The binder in this series, a nanobody, covers a surface of a DUF6504 domain-containing protein built mainly from strands and their adjoining loops, where exposed tryptophans and valines lie among charged side chains.

Target sequence: MDTMHREEVATVWTTSSGAPERFIWHRRRFIVCARPIPWMSRVRWWKDNTDLVGTKNALMVERPMWQVQAKALDDGEMLIFDLAVGAGPQWSIRVVSD

Starting nanobody: EVQLVESGGRLVRTGGSLRLSCAASGFTFSLDLMGWFRQAPGKEREVVAAISLVPGTTWHADSVKGRFTISRDNAKNTVYLQMNSLKPEDTAVYYCAALGVTLRTDEDIEYWGQGTQVTVSS

A model of the two together, with the target as the first chain:
Amino acid sequence: MDTMHREEVATVWTTSSGAPERFIWHRRRFIVCARPIPWMSRVRWWKDNTDLVGTKNALMVERPMWQVQAKALDDGEMLIFDLAVGAGPQWSIRVVSD
Amino acid sequence: EVQLVESGGRLVRTGGSLRLSCAASGFTFSLDLMGWFRQAPGKEREVVAAISLVPGTTWHADSVKGRFTISRDNAKNTVYLQMNSLKPEDTAVYYCAALGVTLRTDEDIEYWGQGTQVTVSS
């Protein structure tokens, strides 16, 4: 199965407070090696459904995110990732290209 | 392939209750939002209720607030709409919908079910 055309996910383990601690991405194990940085991304659904009271956003939802510095256990490579908190252990992930 | 499958629509009496279910499958990542829309004959499709994946925040349209309740079972990727005190004006095809925002491209991807008919008789 080729998953290159799909949203990338990681299997994430968290601390008791919900912060990411370690994860598996591309079959590689990573540990978070600095204090993870929480932030909120905004997601909008149902634009411009105007009624008699004017324009309003139908729904504006904050999406919990973490930016992490993590080290690969196989070769010590250090990368920065964005993680979007999931309802289960599978969280969306991307490498920060800087 | 991502699929949303609605169930539970049927004919009910005014004042009755009904529960709709929507099962999501084929996802390899978390969805950000799921919700219910409806479309009555000759009317535009309208949002009825929505629920975020995390932290589970709900929203209900004013026309159904207090009567309908959206909920989600994240382990099953299933969303429910509990419909109480049904009125003839609730008659519509009810559609399940989901929104995923990918981190890979920051694109909004909408997924829609085929719809389930709810008919409320006088």

Residues are numbered sequentially along each chain, without an antibody numbering scheme. All structures and binding outcomes here are a computer model's predictions, and none has been measured.

At the start, the binder's CDR1 loop meets target E7, W45, V61 and R63, while CDR2 lies against target L59, V61, P64 and V85 to A87. CDR3 reaches the target's N-terminal segment and the strand carrying R94. Each step edits the best design so far and is compared with it.

Step 1. What does S52->G/E110->T, in CDR2 and CDR3, do?

Prediction: The variant is predicted to bind more weakly. Binder S52 rested against target V61, E110 had no stable partner, and the edited binder cannot be placed reliably. Glycine may loosen CDR2, but the two edits cannot be separated.

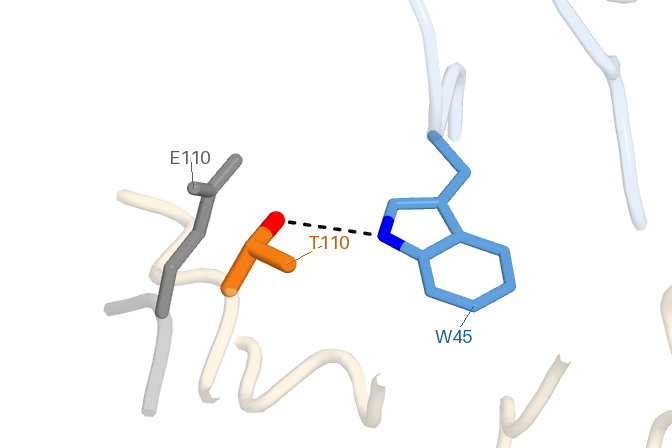
E110->T near target W45, with the old side chain in gray, the new one in orange and the target in blue. In every panel, a dashed line is a polar contact in that particular model; the description keeps to bonds found in a majority of the models.

Step 2. How does M34->W/A97->V, in CDR1 and CDR3, fare?

Prediction: Predicted affinity falls. Binder M34 only grazed target W45, and A97 made no lasting contact. No dependable binding mode emerges, perhaps because the larger side chains crowd the bases of the loops.

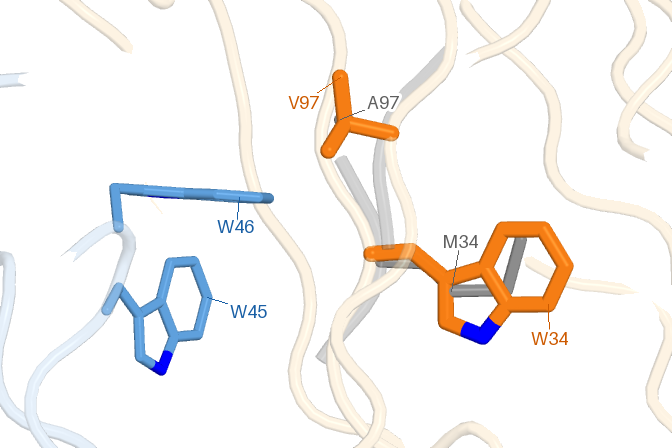
M34->W/A97->V with target W45 and W46.

Step 3. What follows from L103->E in CDR3?

Prediction: Weaker binding is expected. The leucine lay among target M65, A84, S92, I93 and R94, its backbone hydrogen-bonded to target E7 and R94. The variant has no reliable placement, which suggests that this largely nonpolar site resists burying a charge.

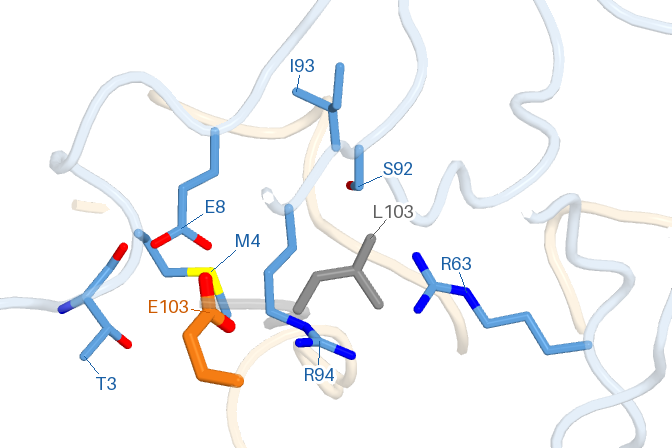
L103->E with target residues including R63, S92, I93 and R94.

Step 4. What is the effect of L53->E/W59->V in CDR2?

Prediction: Predicted affinity is about the same, so the starting design stays. Binder E53 touches target A87 as the leucine did, and binder V59 keeps target L59 while adding W45. A few contacts form elsewhere, possibly offsetting the lost salt bridge between binder D106 and target R94.

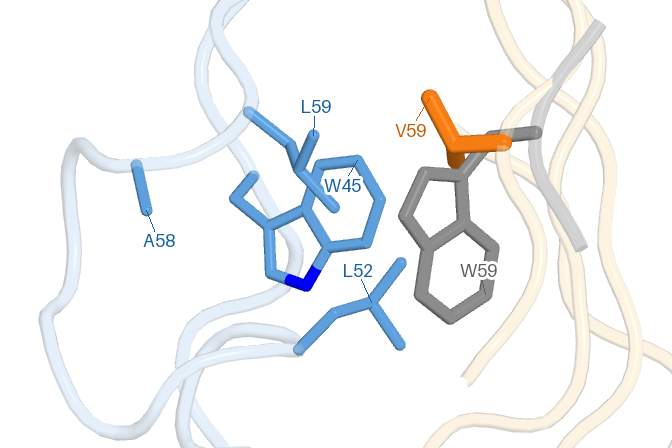
W59->V with target W45, L52, A58 and L59.

Step 5. How does L33->A/T102->L, in CDR1 and CDR3, compare?

Prediction: This design is predicted to bind more tightly, and both edits are carried forward. Binder A33 keeps target W45 but gives up V61, while L102 adds target R6 to the existing contact with E7. Binder L103 loses target A84. Leucine may suit the nonpolar stems of R6 and E7, or alanine may ease crowding beside W45, but neither edit is tested alone.

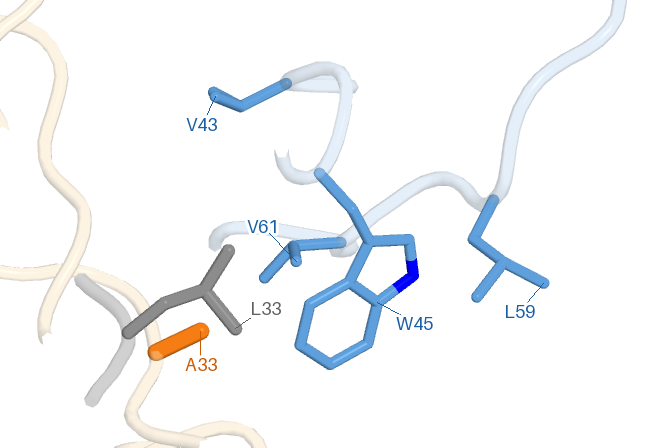
L33->A with target V43, W45, L59 and V61.

Step 6. What happens with L103->F in CDR3?

Prediction: Modelled affinity falls. Phenylalanine retains both backbone hydrogen bonds and all of leucine's neighbours, and adds target R63, L83 and A84. The contacts do not explain the loss, and they show that touching more residues need not mean fitting better.

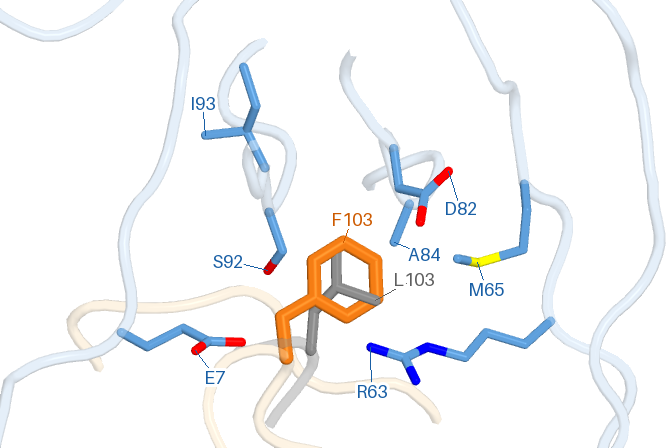
L103->F with target residues including R63, M65, D82, A84 and I93.

Step 7. What about L103->R/T105->D, both in CDR3?

Prediction: The variant is predicted to bind far more weakly. Binder L103 nestled against target M65, D82 and S92 to R94, whereas T105 had no regular partner. No convincing complex forms. A long, positive side chain beside target R94 is a plausible cause, though the aspartate may contribute.

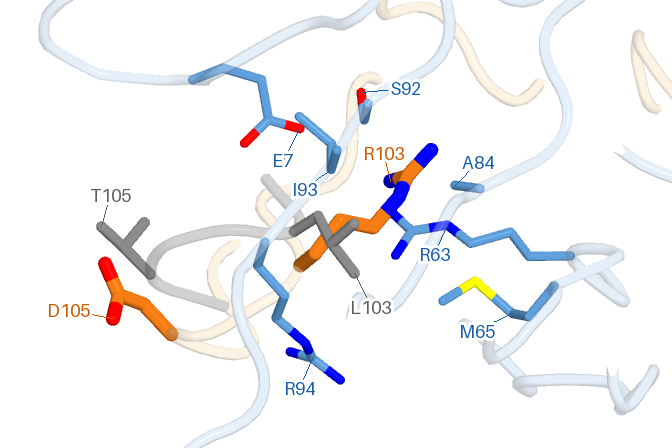
L103->R/T105->D laid onto the earlier design's pose, with target residues including E7, M65, I93 and R94.

Step 8. What does G35->F in CDR1 do?

Prediction: Predicted affinity falls sharply. The glycine just brushed target W46, and with phenylalanine the binder finds no settled position. There is probably too little room for a ring so close to that tryptophan.

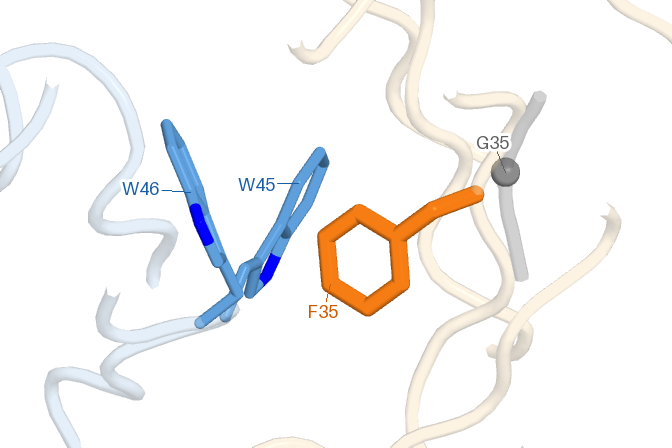
G35->F with target W45 and W46.

Step 9. How does T28->S/L102->D, in CDR1 and CDR3, fare?

Prediction: It is predicted to bind more weakly. Binder S28 gains a hydrogen bond to target E7 that threonine lacked, but D102 leaves target R6 and E7 for H5. Binder L103 and R104 lose their backbone hydrogen bonds to E7, and binder W59 parts from target L59. Repulsion between D102 and target E7 may displace CDR3.

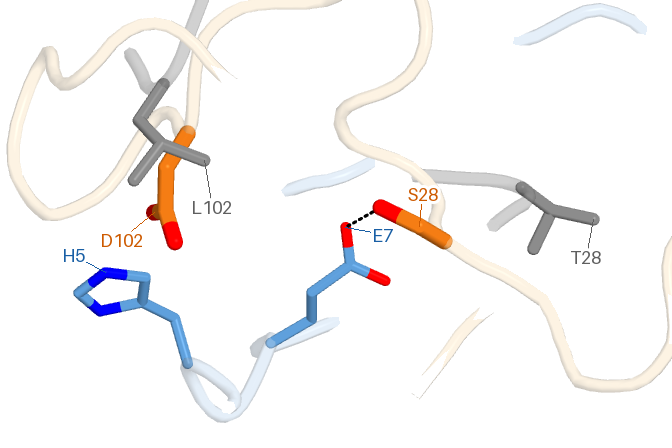
T28->S/L102->D with target H5 and E7, the old binder laid onto the new pose.

Step 10. What follows from D32->R/L99->D, in CDR1 and CDR3?

Prediction: Much weaker binding is expected. Binder D32 formed a salt bridge with target R63, and L99 lay against target W45 and W46. The variant cannot be placed with confidence. Either edit could be responsible, since one pairs like charges and the other puts an acid against aromatic rings.

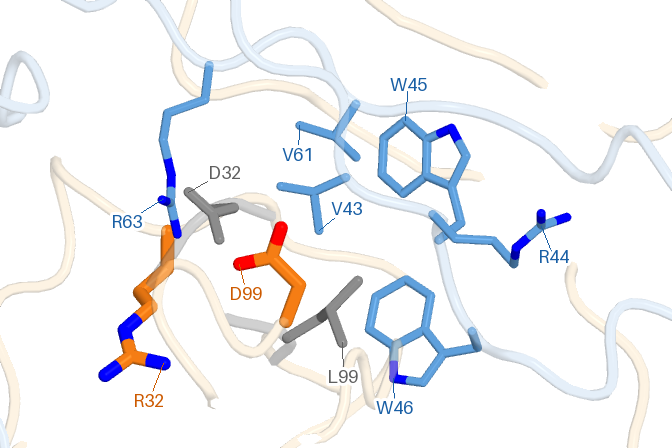
D32->R/L99->D laid onto the earlier design's pose, with target residues including W45, W46 and R63.

Step 11. What is the effect of A33->G/G35->S in CDR1?

Prediction: Predicted affinity holds about level, and the edits are not kept. Binder G33 retains only a trace of alanine's contact with target W45, and S35 loses glycine's faint contact with target W46. Small residues appear acceptable at both positions.

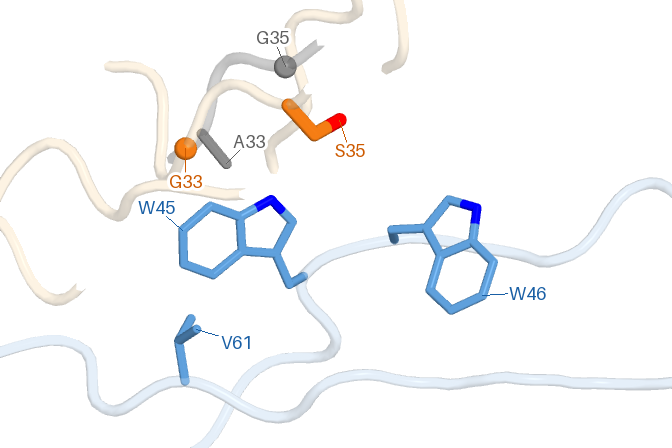
A33->G/G35->S with target W45, W46 and V61.

Step 12. What happens with A98->P in CDR3?

Prediction: Computed affinity falls steeply. The alanine hardly reached target W46, so lost contact alone is unlikely to explain why no reliable complex remains. Proline restricts the backbone and removes an amide hydrogen, which may distort the base of CDR3.

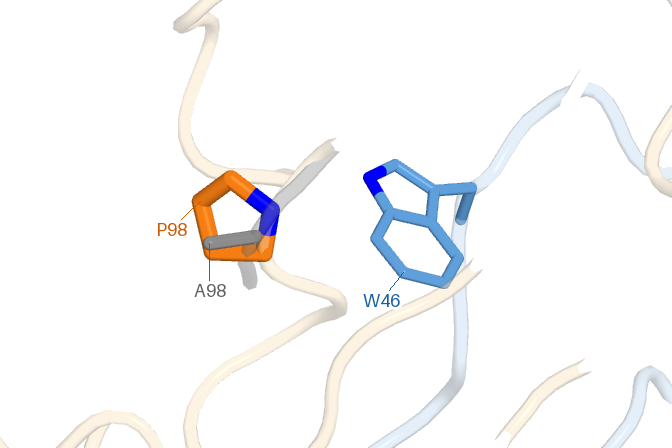
A98->P laid onto the earlier design's pose, beside target W46.

Step 13. How does E107->D in CDR3 compare?

Prediction: Predicted binding is essentially unchanged, and the edit is set aside. Neither acid has a steady partner on the target. Hydrogen bonds appear from binder S30 to the backbone of target A87 and from binder E110 to target W45, without evident benefit.

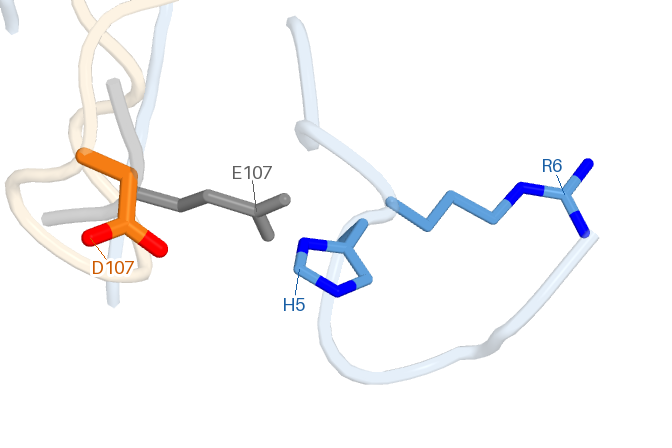
E107->D with target H5 and R6.

Step 14. What does D32->Q/A98->W, in CDR1 and CDR3, do?

Prediction: This variant is predicted to bind far more weakly. It removes the binder charge that paired with target R63 and puts a bulky ring where alanine skimmed target W46. With no trustworthy binding mode, the share of each edit is unclear.

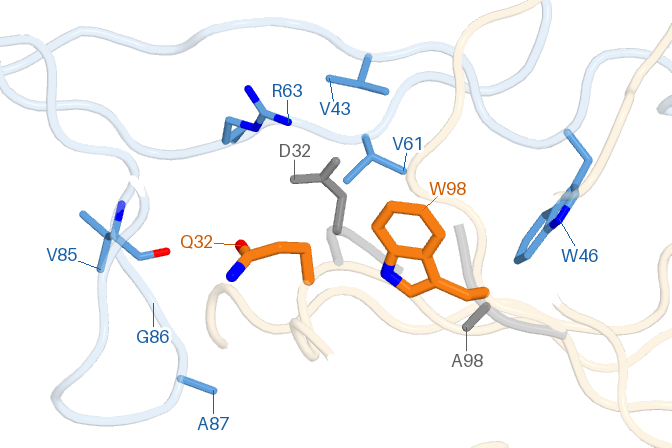
D32->Q/A98->W laid onto the earlier design's pose, with target residues including W46, V61 and R63.

Step 15. What about D32->Q alone?

Prediction: Predicted affinity again falls a long way, and the binder has no dependable placement. Glutamine can form hydrogen bonds but cannot replace the salt bridge to target R63, so the negative charge appears important. Because this edit suffices for a large loss, step 14 says little about A98->W.

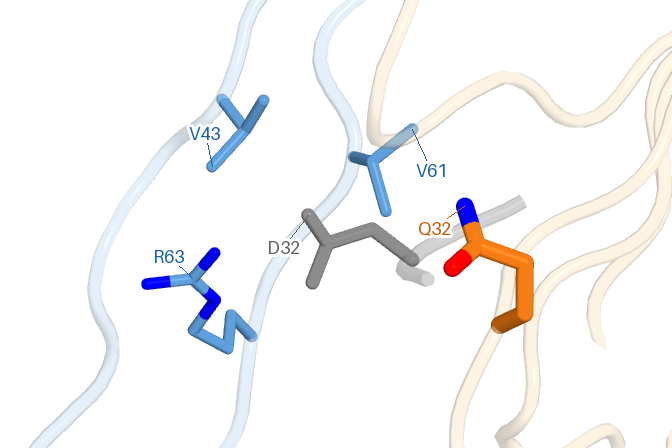
D32->Q laid onto the earlier design's pose, with target V43, V61 and R63.

Step 16. How does V101->I/E110->F in CDR3 fare?

Prediction: It is predicted to bind about as tightly as the best design so far, which stays. Binder I101 keeps target V43 and the backbone hydrogen bond to R63, and now also leans on that arginine. Binder F110 meets target W45 as well as the W46 that glutamate touched. The extra nonpolar contact brings no clear gain.

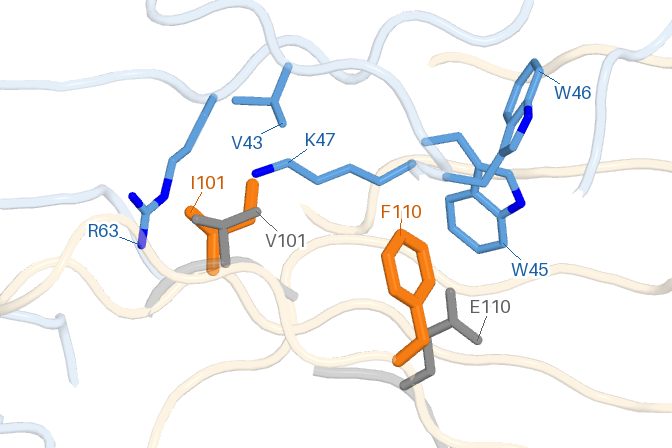
V101->I/E110->F with target V43, W45, W46, K47 and R63.

Step 17. What is the effect of P55->L in CDR2?

Prediction: Predicted affinity rises, and the edit is carried forward. Proline scarcely reached target E62, whereas leucine rests on both E62 and P64. The binder shifts: its S30 hydrogen-bonds to the backbone of target A87, and its A97 and L99 gain target W45 and V61, respectively. Binder A50, V54 and L103 lose target W45, A87 and M65, in that order. The benefit may come from leucine's reach, a freer backbone or the new seating.

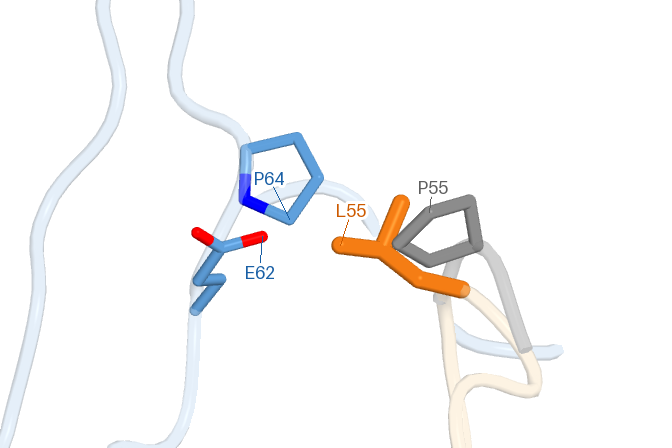
P55->L with target E62 and P64.

Step 18. What follows from S52->N/D108->E, in CDR2 and CDR3?

Prediction: The design is predicted to bind more tightly, and both edits are kept. Binder S52 only grazed target E62, while N52 hydrogen-bonds to its backbone. Binder D108 brushed target V43 and R44, while E108 settles against V43. Each longer side chain seems to close a small gap, though neither can be credited alone.

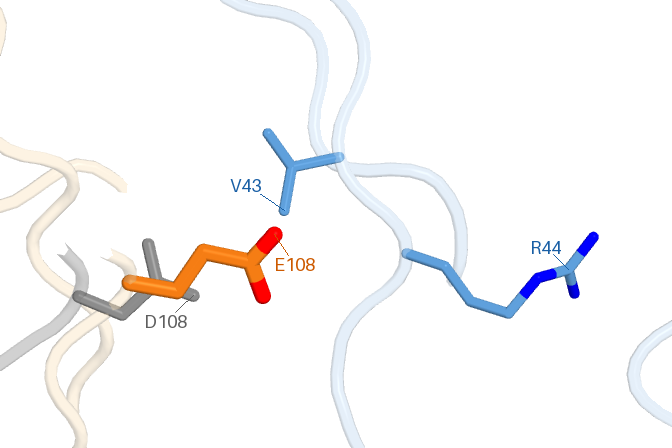
D108->E with target V43 and R44.

The best design overall carries L33->A/S52->N/P55->L/T102->L/D108->E. It is predicted to bind far more tightly than the start, with a confidently modelled interface.

Its sequence: EVQLVESGGRLVRTGGSLRLSCAASGFTFSLDAMGWFRQAPGKEREVVAAINLVLGTTWHADSVKGRFTISRDNAKNTVYLQMNSLKPEDTAVYYCAALGVLLRTDEEIEYWGQGTQVTVSS

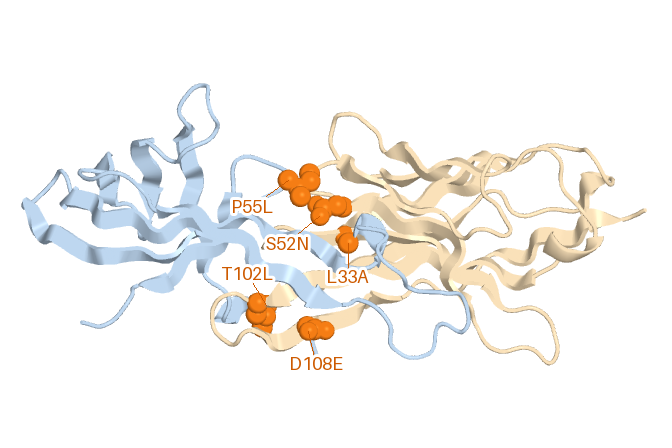
The whole final complex, with the target in pale blue, the binder in pale orange and the side chains that differ from the start as orange spheres.

For this target, the predictions favor two anchors, each supported by single edits. One is aspartate at binder position 32, paired with target R63. The other is leucine at binder position 103, set against target S92 to R94 with its backbone bonded to target E7 and R94.

Around these, they favor leucine at binder position 55, against target P64. With support only from paired edits, they also favor binder L102 beside target E7, a small residue at 33 beside target W45, N52 at the backbone of target E62, and E108 against target V43. The target's W45 and W46 are covered by a largely nonpolar binder face that includes F37, V47, A97 and L99.

The changes to avoid in the binder are loss of the negative charge at 32, a charged or aromatic residue at 103, a bulky ring at 35 and proline at 98. Less certainly, the predictions also weigh against aspartate at 99 or 102.